Target, a VapC family toxin from a type II toxin-antitoxin system of Runella: MKYLLDTHALIWFMRGDAMLSEKAKKIILTDFQNCYVSLASFWEMSIKSSLNKLDLGLPFIEAENWALENGLSNFLKVEMEHINKLSQLPFHHRDPFDRTLIAQALTENLSIITKEKLFEEYGVTRIW

Starting binder, a nanobody numbered sequentially along its chain: QVQLVETGGGLVQPGGSLRLSCTASGFNFGNFIMNWVRQAPGKGLEWLSSIIMFAGFTLYADSVKGRFTISRDNAKNTLYLQMNSLQPDDTAVYFCAKLSYTNSRQYFAYWGQGTQVTVSS

Predicted complex (target, then binder):
């Protein structure tokens, strides 16, 4: 099974935050070769950093290297196929980054590691 | 050059306690997820525990949960394992470990020489 981390799961993993579930922790630590991180999540984090609203425990500029050093090496670019899928999603919520992640997960056949149950309304497999 | 040096092993009676230390050098210790693993005589490696940068973000194998506590001191580049309620089947060589990777991004575990823990009456 292959997994896409949502942005909060990625941030909580990088921070070592207790909000990350035990199941998510185990998957990311032990099955990291099947874990994916979207550039959409790094984009969202960059915006939060520019607003002084990102608490990562390290500078944002070091986030990519930290991920690589700790086993998260599968980065998804945002492709037109994902953008086309996004245009077809129902509006269960408004977060454009979450909707991009959902579109990528549907297109790439990935489960999503996320605390947000609303993701299931889009037909993705949610892991928490 | 990456080095991990485990110390603090020894002989202890059943029910006893030991505290293991792992001193790290040659990498930015505070940025790495650190692990304890062990190898009992004639057995493969068993993962015991992981710790990420901030205190409280830990994961334990069921076999040691509630008895062992992983911790770290990033200012001293040192990883710890507090082991309580030790039993004879905890007898093993104990290693601290981190992920490393090749130039082709293939990941492998890197560990030190280990420290022997023997639990016997």
């Amino acid at each position: 099974m292959k997994y896409l981390l949502d942005t909060h799961a990625l941030i909580w993993f990088m921070r070592g935050d207790a909000m990350l579930s035990e199941k998510a922790k185990k998957i990311i630590l032990t099955d990291f070769q099947n874990c994916y991180v979207s550039l959409a999540s790094f984009w969202e984090m960059s915006i939060k950093s520019s607003l002084n609203k990102l608490d990562l425990g390290l500078p944002f500029i070091e986030a990519e290297n930290w991920a690589l050093e700790n086993g998260l090496s599968n980065f998804l670019k945002v492709e037109m196929e994902h953008i086309n899928k996004l245009s077809q999603l129902p509006f269960h919520h408004r977060d454009p980054f979450d909707r991009t992640l959902i579109a990528q997960a549907l297109t790439e056949n990935l489960s999503i590691i996320t605390k947000e149950k609303l993701f299931e309304e889009y037909g993705v497999t949610r892991i928490w | 050059q990456v080095q991990l040096v485990e110390t603090g092993g020894g002989l202890v009676q059943p029910g006893g306690s030991l505290r293991l230390s792992c001193t790290a050098s040659g990498f930015n210790f505070g940025n790495f997820i650190m692990n304890w693993v062990r190898q009992a005589p004639g057995k493969g490696l068993e993962w015991l525990s992981s710790i990420i940068m901030f205190a409280g973000f830990t994961l334990y194998a069921d076999s040691v949960k509630g008895r062992f506590t992983i911790s770290r001191d990033n200012a001293k580049n040192t990883l710890y394992l507090q082991m309580n309620s030790l039993q004879p089947d905890d007898t093993a060589v104990y290693f601290c470990a981190k992920l490393s990777y090749t130039n082709s991004r293939q990941y492998f575990a890197y560990w030190g020489q280990g420290t022997q823990v023997t639990v016997s009456s």

The site is built from target helices and neighboring loops, with hydrophobic F13, L29, F32 and W66 set among charged K25, K26 and E69. The binder's CDR1 lies against target W66 and N70, CDR2 covers much of the stretch from F13 to L29, and CDR3 meets target F32, G71 and S73. All structures and binding outcomes here are computed, not measured.

What does N31R+F54R do to the starting binder?

Result: The pair is predicted to boost binding, and the variant becomes the parent sequence, on which further mutations are made. In CDR1, R31 keeps the asparagine's contact with target W66 and its backbone hydrogen bonds to W66 and N70, while adding a salt bridge to target E62. CDR2 position 54 only grazes target R15 and G57 either way. The new charge pairing is a plausible cause, though neither mutation is tested alone.

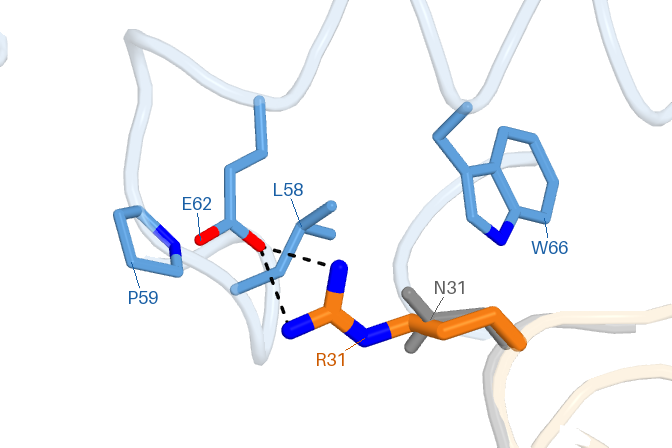
N31R near target E62 and W66, with the old side chain gray, the new one orange and target residues blue. Throughout, dashed lines are the polar contacts of just the one model drawn; some don't hold up in repeat predictions, and the text doesn't count them.

How does Y107F in CDR3 fare?

Result: It is predicted to diminish binding. The phenylalanine still rests against target F32, G71 and S73 and also meets Q33, but it lacks the hydroxyl that bonds to the backbone of target L68. That bond appears to be worth more than the added contact.

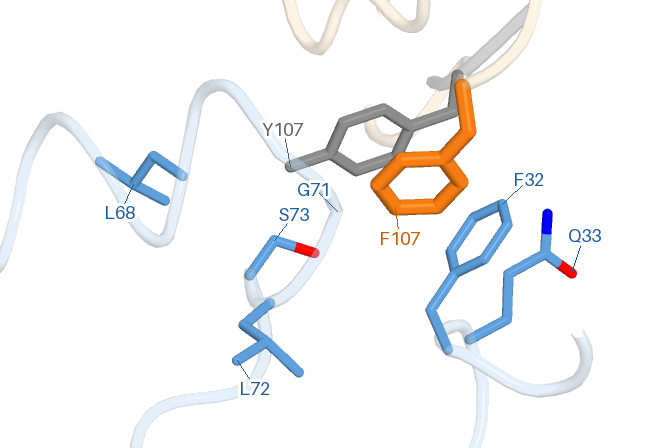
Y107F among target F32, Q33, L68, G71 and S73.

What about Y101W+Y107F?

Result: Predicted binding diminishes sharply. Binder Y101 only brushes target L68 and E69, whereas W101 lies against target F32 and G71. Binder F107 retains target F32 but loses G71, S73 and the L68 hydrogen bond. The bulky tryptophan may be crowding it out of place.

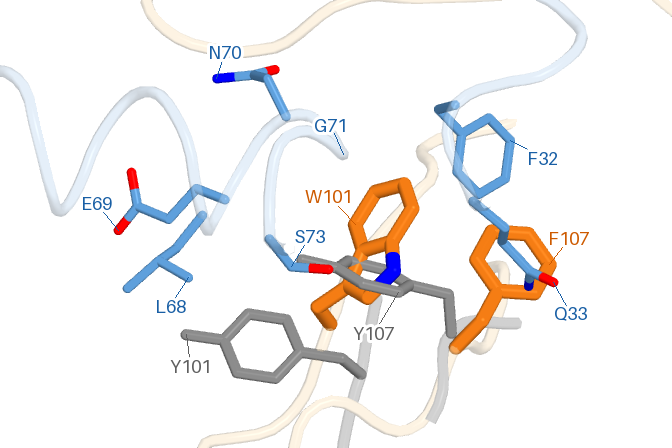
Y101W+Y107F beside target F32, L68, E69, G71 and S73.

What happens with M53V+Y101D?

Result: This variant is predicted to diminish binding greatly. In CDR2, the shorter V53 gives up methionine's contact with target W66, while binder D101 only skims target L68 and S73. The binder shifts, and although its R31 gains a salt bridge to target E69, its Y107 loses the L68 bond and the G71 and S73 contacts. Lost packing or a negative charge near target E69 could be responsible.

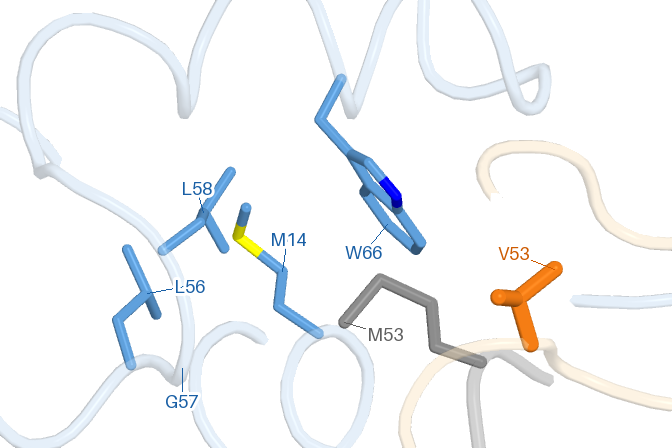
M53V near target M14, G57 and W66.

How does F32E+I33H in CDR1 compare with the parent sequence?

Result: Binding is expected to diminish severely. In the parent sequence, binder F32 leans on target E69, and binder I33 nestles among target F13, L29, W66 and N70. The variant cannot be placed reliably on the target, so its contacts are unknown. An acid beside E69 and a polar ring in a largely hydrophobic patch are both plausible mismatches.

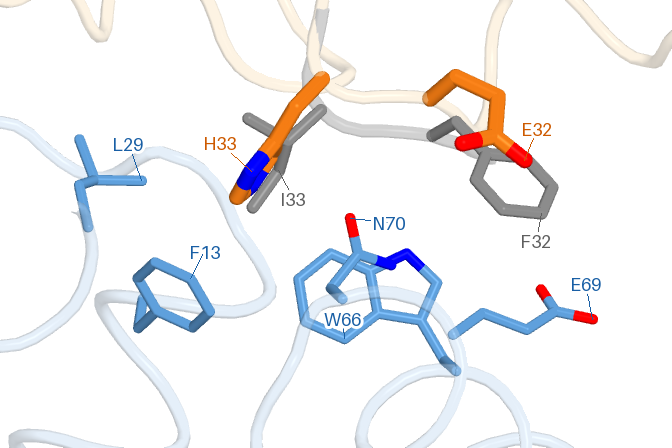
F32E+I33H with target F13, L29, W66, E69 and N70.

What is the effect of R105P in CDR3?

Result: The mutation is predicted to diminish binding. Neither residue holds a lasting contact with the target, yet binder Y107 loses its bond to target L68 and its contacts with G71 and S73. Proline restricts the backbone and may reshape the loop. A new salt bridge from binder R31 to target E69 apparently does not compensate.

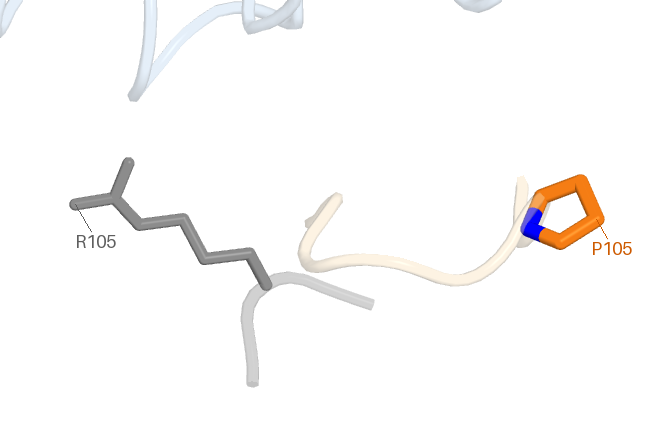
R105P, with the old binder laid onto the new pose and no target residue close enough to draw.

What comes of F57S+Y101R?

Result: A boost in binding is predicted, and this variant becomes the parent sequence. In CDR2, F57 spreads over target G16, D17, L20 and K25; the small S57 keeps only G16 but hydrogen-bonds to its backbone. Binder I52 gains contact with target G16 and K25. In CDR3, R101 replaces a glancing contact with packing against target L68 and a salt bridge to E69. Either mutation, or both, could supply the gain.

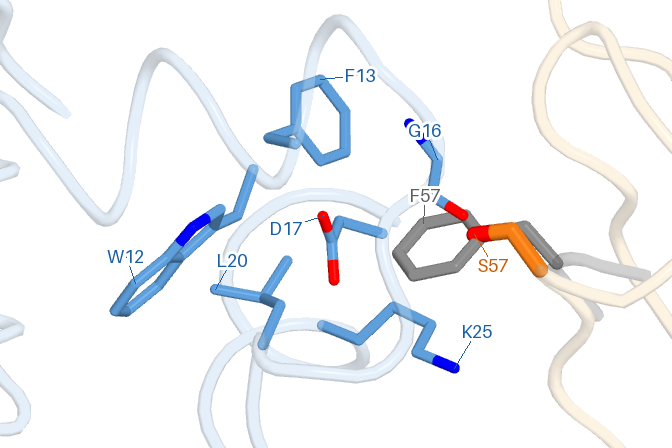
F57S near target G16, D17, L20 and K25.

How does R101S+R105G fare?

Result: Modelled binding diminishes markedly. Binder S101 bonds to the backbone of target L68 but loses arginine's packing there and its salt bridge to E69, which binder R31 now reaches. Binder G105 merely grazes target S73. Elsewhere, binder I52 loses target K25 and L29, and binder Y107 loses its L68 bond, so the damage seems to extend beyond the mutated positions.

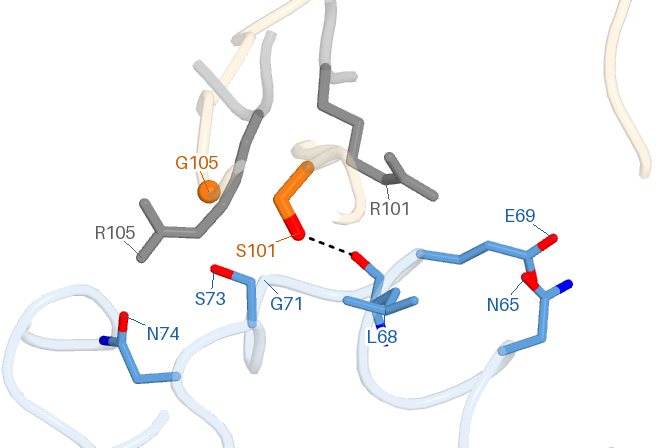
R101S+R105G beside target L68, E69 and S73.

What does M53P do in CDR2?

Result: It is predicted to boost binding and joins the parent sequence. Proline keeps the contact with target W66 that methionine makes and valine loses. Binder R54 gains a hydrogen bond to the backbone of target M14 and contact with G57, while binder R31 adds a salt bridge to target E69. The rigid ring may hold CDR2 in a shape that fits this surface.

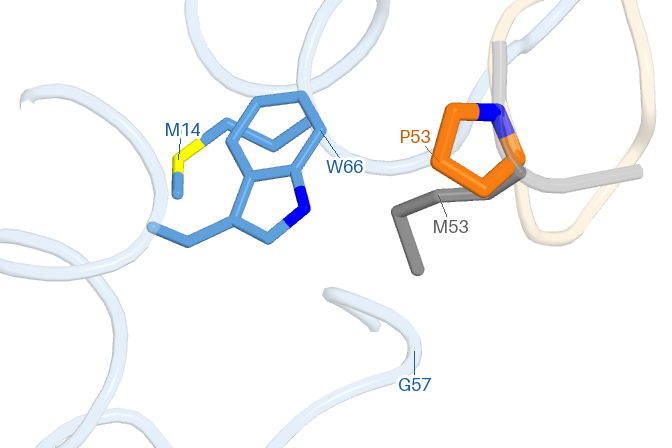
M53P with target M14, G57 and W66.

What follows from F32S+L99P?

Result: The pair is predicted to diminish binding substantially. Binder S32 loses the aromatic ring's contact with target E69 and only brushes N70. In CDR3, P99 meets target N70, whereas leucine covers target F32. Binder R101 gains contacts with target N65 and E69, but binder R31 loses its E69 salt bridge and binder Y107 its L68 bond. Shrinking these hydrophobic side chains probably loosens the fit.

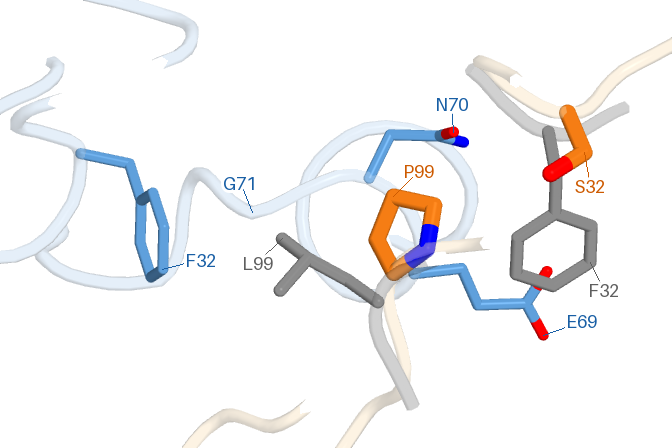
F32S+L99P near target F32, E69, N70 and G71.

How does N103S in CDR3 compare?

Result: Predicted binding is essentially unchanged, and the parent sequence keeps N103. Neither side chain engages the target consistently. A salt bridge appears between binder K65 and target E22, with no evident benefit.

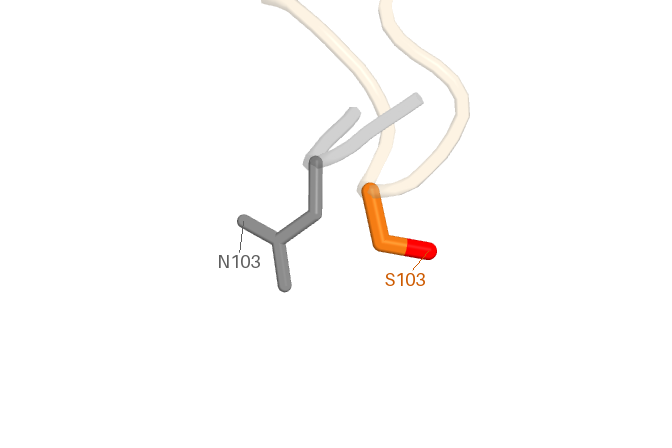
N103S, with no target residue close enough to draw.

What does L99P do alone?

Result: Binding is predicted to diminish. Position 99 again trades target F32 for N70. Binder R101 gains a hydrogen bond to target N65, but binder Y107 loses its L68 bond and S73 contact, and binder I52 loses target K25. The steeper fall with F32S+L99P suggests that the binder's F32 also contributes.

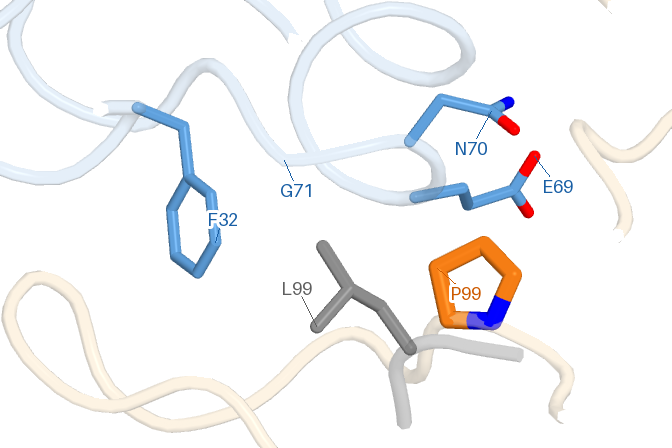
L99P beside target F32 and N70.

What about I52V in CDR2?

Result: This mutation diminishes computed binding. Isoleucine spans target F13, G16, K25 and L29, while valine, one carbon smaller, reaches only G16. The extra length seems necessary to fill this largely nonpolar space.

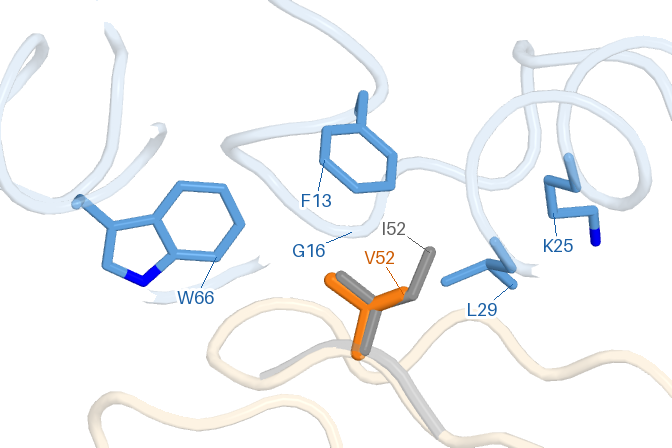
I52V among target F13, G16, K25 and L29.

What is the effect of R31M in CDR1?

Result: Binding is expected to hold level, so the parent sequence keeps R31. Methionine gives up the salt bridges to target E62 and E69, but keeps the backbone hydrogen bonds and W66 contact and adds target L58. Binder R101 now pairs with target E69, and binder G56 forms a backbone bond with target G16. These gains may offset the lost charge.

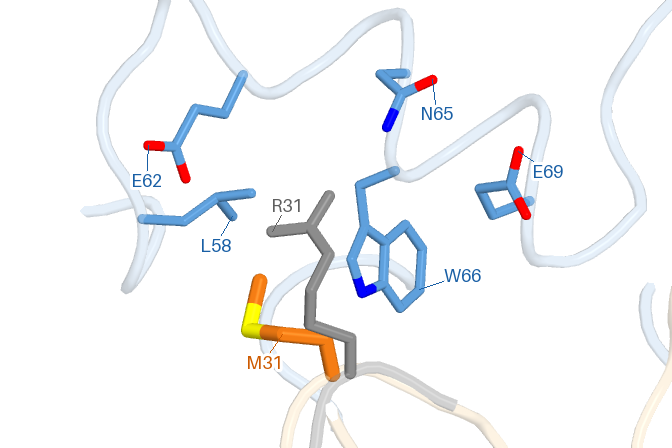
R31M near target L58, E62, W66 and E69.

How does I52M+S100G fare?

Result: It is predicted to diminish binding strongly. Binder M52 keeps target F13, G16 and L29 but loses K25, and CDR3 position 100 has no stable target contact before or after. Binder R31 and R54 lose packing against target W66 and L58 respectively, while binder W47 gains target T30. These changes do not clearly explain so large a fall; glycine may also loosen CDR3.

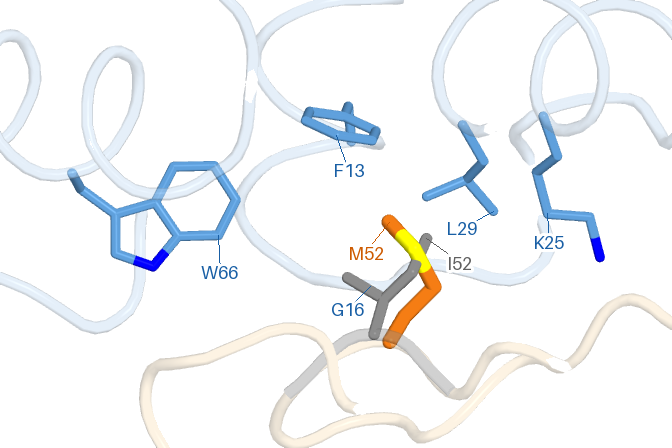
I52M among target F13, G16, K25 and L29.

Which variant is best overall?

It is N31R+M53P+F54R+F57S+Y101R, predicted to bind far better than the starting binder: QVQLVETGGGLVQPGGSLRLSCTASGFNFGRFIMNWVRQAPGKGLEWLSSIIPRAGSTLYADSVKGRFTISRDNAKNTLYLQMNSLQPDDTAVYFCAKLSRTNSRQYFAYWGQGTQVTVSS

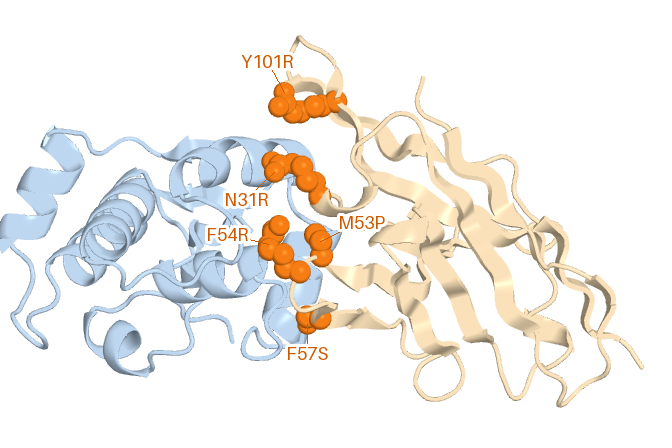
The whole final complex, with the target pale blue, the binder pale orange and side chains that differ from the start as orange spheres.

What does this target want from a binder?

In CDR1, the predictions favor a long side chain at 31 against target W66, either arginine reaching nearby glutamates or methionine adding nonpolar contact. Beside it, they favor aromatic F32 and hydrophobic I33. In CDR2, they favor I52 filling the space by target F13 and L29, and P53 against target W66. Binder R54 and S57 bond to the target's backbone, though neither is tested alone. In CDR3, they favor L99 against target F32, probably arginine at 101 near target L68 and E69, and tyrosine at 107: every variant that loses its hydrogen bond to target L68 has diminished predicted binding.

The predictions argue against shrinking binder position 52, placing proline at 99 or 105, and making 32 and 33 polar together. Tryptophan, aspartate and serine at 101 also look unfavorable, although each appears only alongside another mutation.